How does a protein grip a surface that offers charges, exposed backbone and only scattered greasy patches? Polar groups must give up water to meet a partner, so each needs a well-placed replacement, while hydrophobic side chains need room to fit. That is the problem at this site on a putative gamma-glutamylcyclotransferase from Halobacteria, and the binder facing it is a nanobody.

Target sequence: MDVFVYGTLTDPERVASVVSAYEFLAEATLHGLHRVDGRYPTLAPGGTVSGRVLRTQEVEALDAYEGVETGLYVRVSVPRDTPESDAAVAVYVGDPNSLGADAEWPGRGSFPERVRRFVRENEVVVRTRE

Starting nanobody: QVKLQQSGGGLVQPGGSLRLSCAASESLSSFLVLGWYRQAPGNQRELVATIMTSGSTKYADSVKGRFTISRDNAKNTVYLQMNNLEPGDTAVYYCNLFNRDEDGNNIHYWGQGTQVTVSS

Computed backbone of the complex, before any changes:
Amino acid sequence: MDVFVYGTLTDPERVASVVSAYEFLAEATLHGLHRVDGRYPTLAPGGTVSGRVLRTQEVEALDAYEGVETGLYVRVSVPRDTPESDAAVAVYVGDPNSLGADAEWPGRGSFPERVRRFVRENEVVVRTRE
Amino acid sequence: QVKLQQSGGGLVQPGGSLRLSCAASESLSSFLVLGWYRQAPGNQRELVATIMTSGSTKYADSVKGRFTISRDNAKNTVYLQMNNLEPGDTAVYYCNLFNRDEDGNNIHYWGQGTQVTVSS
Repeated sequence: MDVFVYGTLTDPERVASVVSAYEFLAEATLHGLHRVDGRYPTLAPGGTVSGRVLRTQEVEALDAYEGVETGLYVRVSVPRDTPESDAAVAVYVGDPNSLGADAEWPGRGSFPERVRRFVRENEVVVRTRE
Repeated sequence: QVKLQQSGGGLVQPGGSLRLSCAASESLSSFLVLGWYRQAPGNQRELVATIMTSGSTKYADSVKGRFTISRDNAKNTVYLQMNNLEPGDTAVYYCNLFNRDEDGNNIHYWGQGTQVTVSS
């Protein structure tokens, strides 16, 4: 799985504490979302954010670290904006109220449903820096 | 350290109700996620419900519509209201408060467990 990271998982020491095998593939920019800070970083609609693409097979370890089971972060798929690859990139988005972050997601439904709808409808994409 | 004291539970007939309580030694706002788990004999511990500061809740499919998680910040207490109980709800129930330490490691604080038994 390839993951766009923009917070604590941009640090190689943090990644090494969470997964046993990984690779940082590239620096990248996520378009259509921007970083907001709370207890931990999350994302909000609009703008851009710089980060890195992380490759690992240890999806369950990343999900556990991000608290996906509890609903603290949601993992969503975002397309890449490159002609060489159509493979999606995962992005973790945290619940802004639990994190104390200033973010509001439009629409109806649960936080995960609002995030997934926004990503689908607003052409949110990851672009690798070169 | 954080201390959790659970109360409630016991023996109840099918269709009955119980309310579980979990009092924390610290403010509930100090934690990222509040929740309830359960473990039946011979099974792994499973998530039952969580509640976040946003008021967002998450429930296991097996308990949706029957269980309600809530919080009282003034009493530092998390509740699980269990209605229309079934024999399959028989388990030890654990409250859980989730946080991260200063080094970014995940920390789960567990209550002592409360037995719930549903039998005719």

Every structure here is modelled, and every effect on binding comes from calculation rather than experiment. Residues are numbered sequentially along each chain, not by an antibody scheme. Mutations are always in the nanobody, and each variant is built on the running best and compared with it.

## Variant 1: L32I, M52L, K58R

In CDR1, L32 rests against the target's R39 and L72. In CDR2, M52 touches target residues G71, L72, D95 and S98, and K58 hydrogen-bonds to the backbone of target E69. What do three conservative swaps do?

Prediction: The modelled interaction gets much stronger, and this becomes the running best.

I32 adds the target's Y40 to its contacts. R58 bonds to the backbone of both V68 and E69 and lies against T70 and G71, plausibly because its broad guanidinium offers more donors than lysine does. L52 touches only S98, while the nanobody's T53 and S54 gain hydrogen bonds to that target serine. Some contacts disappear, including the nanobody's T50 bond to target T70, and no single mutation can claim the gain.

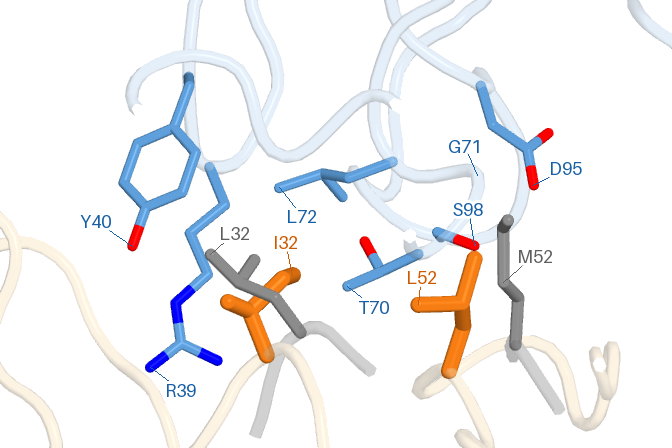
M52L and L32I near target R39, Y40, L72 and S98, with old side chains gray, new ones orange and target residues blue. Each close-up shows one of several predicted models, with close polar atoms joined by dashes; the text goes by what most predictions agree on, which may be fewer bonds.

## Variant 2: F31V, S54A, G104D

F31 only grazes target R39. S54 touches target N97 and S98, hydrogen-bonding to the latter, and G104 in CDR3 makes a backbone bond to target Y65. How does the design take these changes?

Prediction: It underperforms badly in silico.

The model finds no reliable binding arrangement, so there are no new contacts to inspect. Alanine lacks serine's hydroxyl, and aspartate may strain a turn that suits glycine.

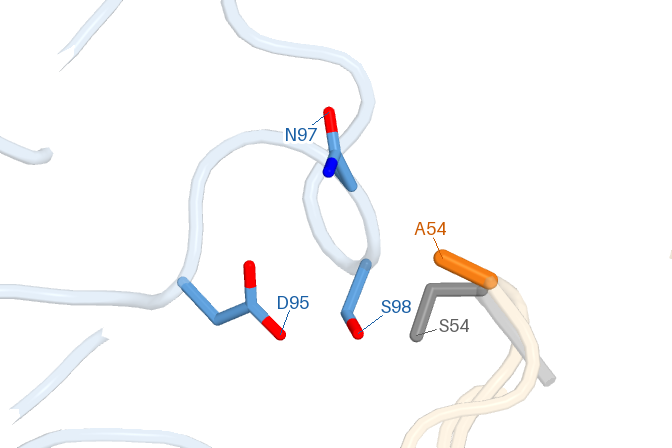
S54A beside target D95, N97 and S98.

## Variant 3: V33T, R58Y, N106R

V33 sits against target T70, R58 holds the backbone of target V68 and E69, and N106 touches target Y65 and bonds to its backbone. Can other side chains do these jobs?

Prediction: The modelled interaction is far weaker.

The nanobody cannot be placed with confidence. Tyrosine probably cannot reproduce arginine's spread of donors, though the added polarity at 33 or length at 106 could also be responsible.

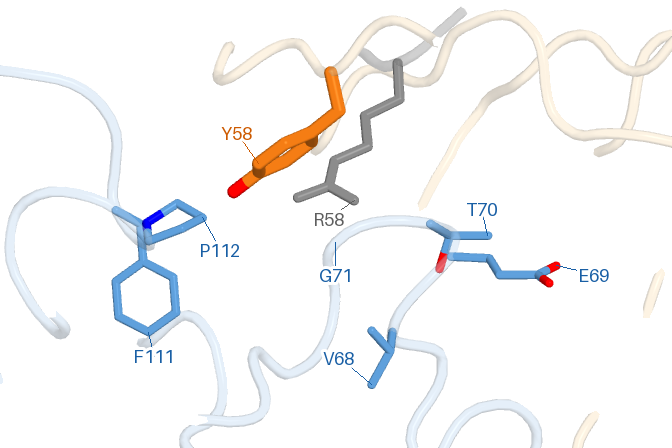
R58Y near the target stretch from V68 to G71.

## Variant 4: R100F, G104A

R100 in CDR3 forms a salt bridge with target E66, and both touches and hydrogen-bonds to target Y40 and Y65. G104 also bonds to Y65. What happens when both become more hydrophobic?

Prediction: This variant falls far behind the running best in silico.

No dependable complex emerges. Phenylalanine could suit the neighboring tyrosines, but it cannot pair with a glutamate, and alanine may restrict the loop.

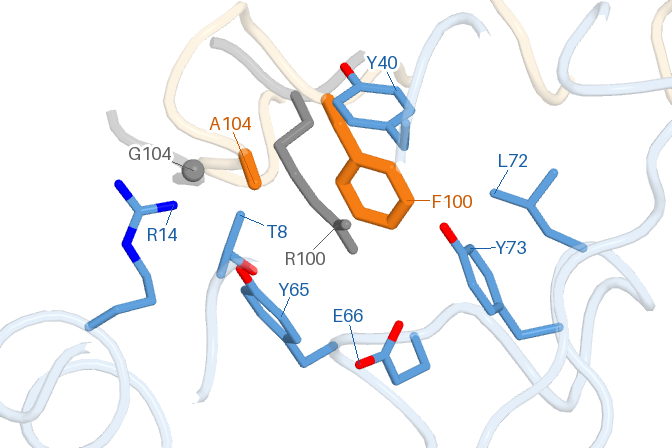
R100F and G104A near target Y40, Y65 and E66.

## Variant 5: S54D, R58K

S54 hydrogen-bonds to target S98, while R58 spans target V68 through G71. How does an acid at 54 fare alongside the original lysine at 58?

Prediction: The modelled interaction weakens sharply.

D54 loses the S98 bond and sits close to the target's D95, where like charges probably repel. K58 keeps the backbone bonds to V68 and E69 but loses G71. That makes the aspartate the likelier culprit, although the two are not separated.

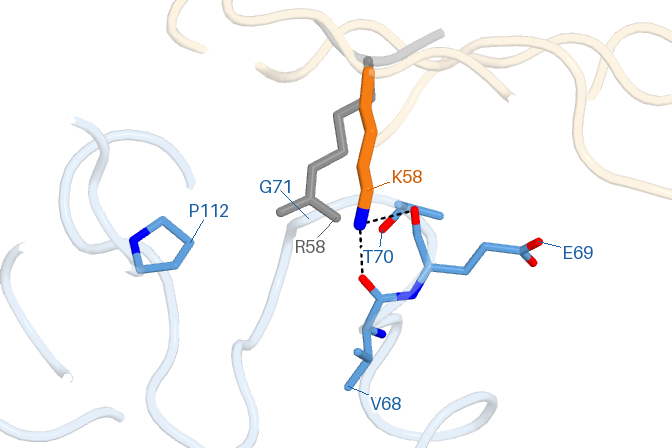
R58K beside target V68, E69, T70 and G71.

## Variant 6: F31Q, I32W

F31 lies at the fringe of target R39, and I32 nestles among target R39, Y40 and L72. What follows from a polar residue at 31 and a large ring at 32?

Prediction: The pair underperforms by a wide margin in silico.

The binding geometry becomes uncertain. Tryptophan may be too big for a space that accepts leucine and isoleucine, or losing F31 may disturb CDR1.

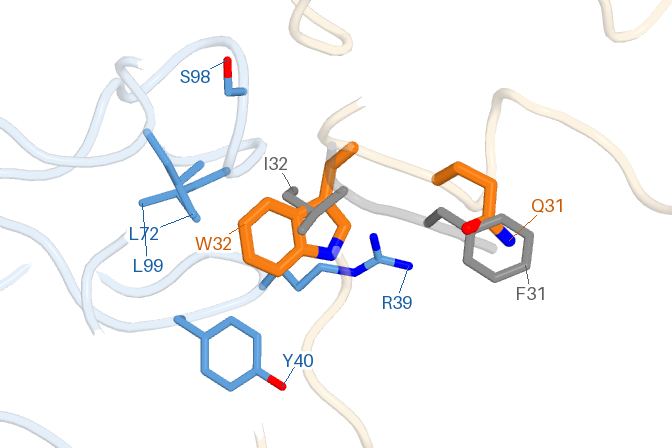
I32W and F31Q near target R39, Y40 and L72.

## Variant 7: I32S, R100F, D103G

I32 and R100 both touch target Y40, R100 pairs with target E66, and the backbone of D103 bonds to target R14. What is the effect of changing all three?

Prediction: A much weaker modelled interaction results.

The model settles on no credible placement. Serine gives up hydrophobic surface, phenylalanine gives up charge and glycine may loosen CDR3, so several explanations compete.

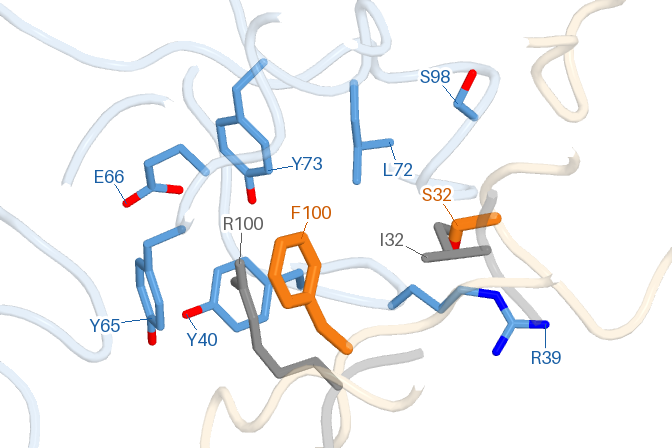
R100F and I32S near target R39, Y40, E66 and L72.

## Variant 8: R100W, G104Y

R100 and G104 both hydrogen-bond to target Y65, with R100 also reaching target Y40 and E66. Do large aromatics suit these tyrosine-lined surroundings?

Prediction: The variant heavily underperforms in silico.

Its position on the target is unresolved. Tryptophan has a donor but no positive charge for E66, and tyrosine at 104 may crowd the loop.

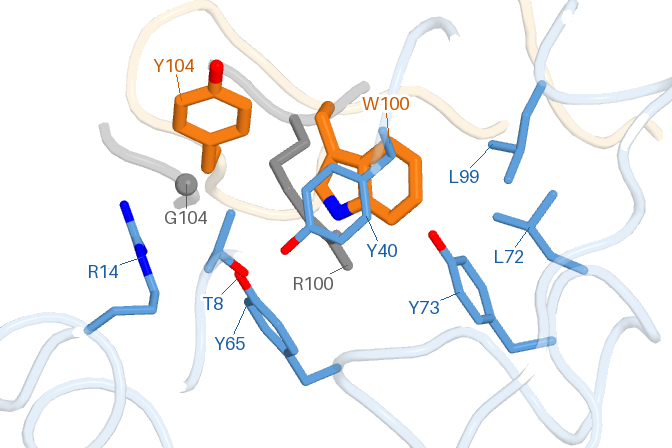
R100W and G104Y near target R14, Y40 and Y65.

## Variant 9: N99S, R100F

N99 in CDR3 hydrogen-bonds to target R39 and Y40, next to R100 and its links to Y40, Y65 and E66. How does a shorter polar residue combine with a ring?

Prediction: The modelled interaction gets far weaker.

S99 only brushes R39. F100 lies against target Y40 and L72 but has no contact with Y65 or E66, and I32 loses Y40. The new hydrophobic contact apparently does not repay the lost polar network.

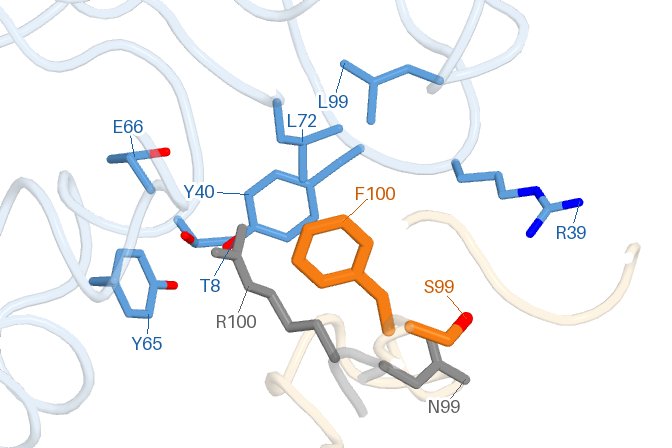
R100F and N99S near target R39, Y40, Y65, E66 and L72.

## Variant 10: S54G, N106S

S54 contacts target N97 and S98, and N106 lies against target Y65 and bonds to its backbone. What does trimming both side chains do?

Prediction: In silico, it leaves the design well behind the running best.

G54 bonds to S98 through its backbone but loses the side-chain packing, and S106 scarcely reaches Y65. The nanobody's T53 and G104 also lose their hydrogen bonds, suggesting that the original side chains help seat their neighbors.

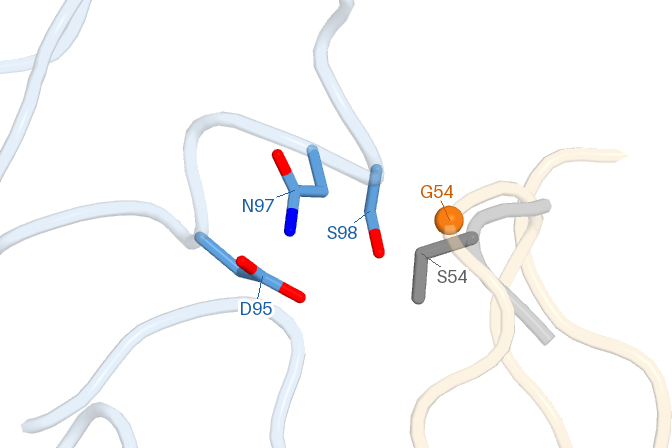
S54G beside target D95, N97 and S98.

## Variant 11: T53L, S54N, R100F

T53 and S54 both hydrogen-bond to target S98, while R100 links target Y40, Y65 and E66. How do these changes in CDR2 and CDR3 combine?

Prediction: The modelled interaction is greatly weakened.

No trustworthy complex is found. The missing salt bridge and a bulkier residue at 54 are both plausible causes, so little can be concluded about position 53.

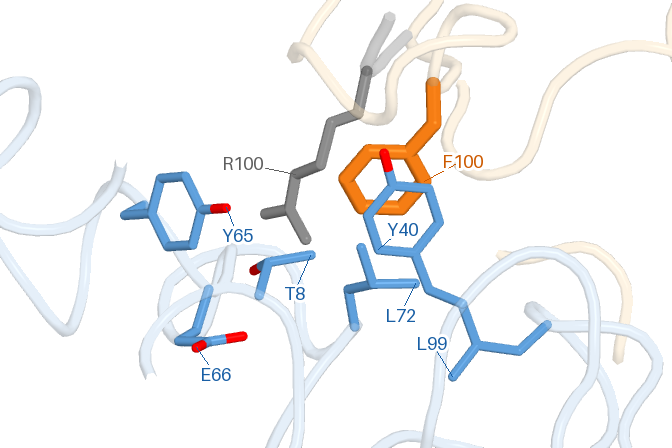
R100F among target Y40, Y65, E66 and L72.

## Variant 12: S30Q, N105Y

S30 in CDR1 bonds to target R39 through its backbone. In the running best, N105 in CDR3 makes only glancing contact with target R14. What do larger side chains do here?

Prediction: The variant outperforms in silico and becomes the running best.

Q30 keeps the backbone bond. Y105 hydrogen-bonds to R14 and lies against both R14 and S17 on a target helix. Tyrosine offers reach, a flat face and a hydroxyl, making it the likelier contributor, though it is not tested alone.

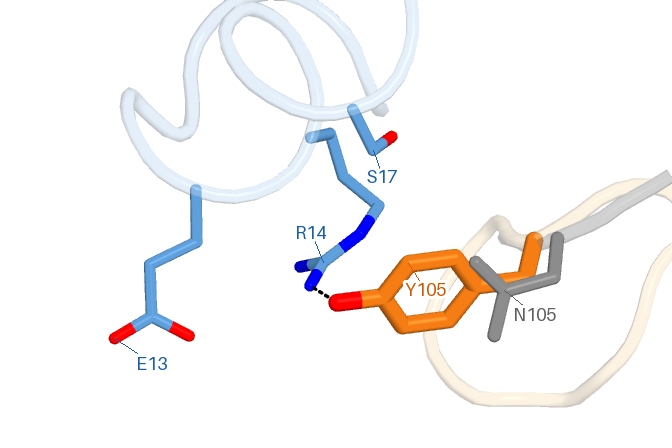
N105Y beside target E13, R14 and S17.

## Variant 13: R58K, R100F

R58 grips target V68 through G71, and R100 engages target Y40, Y65 and E66. With Y105 in place, what happens when both arginines are replaced?

Prediction: The modelled interaction drops steeply.

K58 keeps its backbone bonds but leaves T70 and G71, and F100 touches only Y40. The nanobody's G104 gains a bond to target R14, which seems little compensation for those losses.

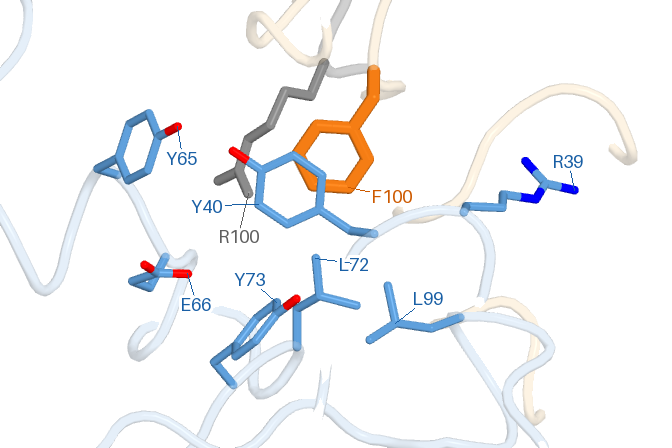
R100F near target Y40, Y65 and E66.

## Variant 14: S29N, L52F, S54L

The backbone of S29 bonds to target R39. L52 touches target G71 and S98, and S54 sits by N97 and bonds to S98. How does extra bulk fare at these positions?

Prediction: It underperforms severely in silico.

The model cannot dock the nanobody convincingly. Two larger side chains may crowd the surface around S98, and leucine cannot replace serine's hydroxyl.

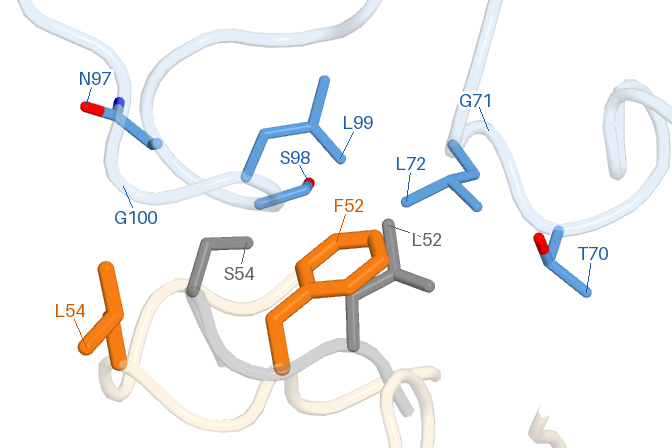
L52F and S54L near target G71, L72, N97 and S98.

## Variant 15: T53I, D101S

T53 hydrogen-bonds to the backbone of target S98, while D101 in CDR3 has no lasting contact with the target. What comes of removing a hydroxyl and a negative charge?

Prediction: The modelled interaction gets stronger, giving a new running best.

I53 trades the hydrogen bond for packing against S98, S101 still has no consistent partner, and Q30 loses its backbone bond to target R39. These contacts do not clearly explain the gain. Isoleucine may fit better, or shedding an acid may help near an acidic target.

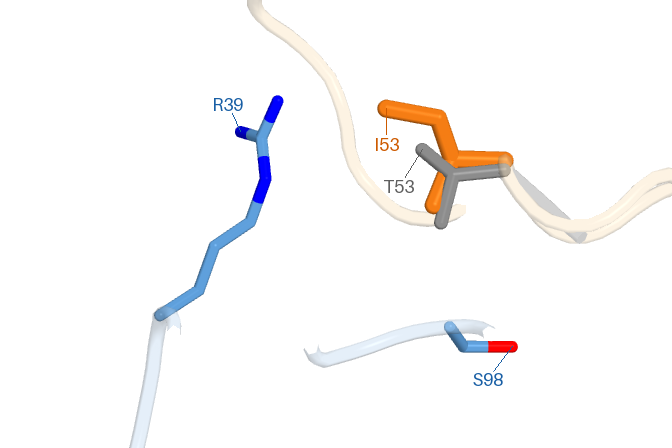
T53I near target R39 and S98.

## What this target asks of a binder

The best design overall is variant 15, carrying S30Q, L32I, M52L, T53I, K58R, D101S and N105Y. It far outperforms the starting nanobody in silico, with a confidently modelled interface.

Final nanobody: QVKLQQSGGGLVQPGGSLRLSCAASESLSQFIVLGWYRQAPGNQRELVATILISGSTRYADSVKGRFTISRDNAKNTVYLQMNNLEPGDTAVYYCNLFNRSEDGYNIHYWGQGTQVTVSS

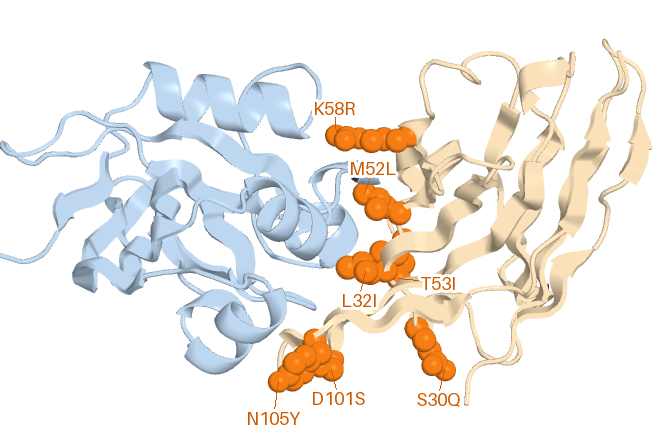
The whole final complex, with the target pale blue, the nanobody pale orange and side chains that differ from the start shown as orange spheres.

Every variant changes several residues, so preferences at single positions remain inferences. In CDR3, the predictions favor arginine at 100, pairing with target E66 between Y40 and Y65. They also favor asparagines at 99 and 106 to bond with those tyrosines, glycine at 104, and tyrosine at 105 against target R14 and S17.

In CDR1, they favor a medium-sized aliphatic residue at 32, where isoleucine meets target R39, Y40, L72 and L99. In CDR2, they favor arginine at 58 along the backbone of target V68 and E69, with leucine at 52, isoleucine at 53 and a small hydroxyl side chain at 54 gathered around target S98.

They argue against aromatics at 100, an acid at 54 near target D95, very large or very small residues at 32, and added side chains at 104. The favored binder keeps its polar anchors and adds bulk only where the target leaves room.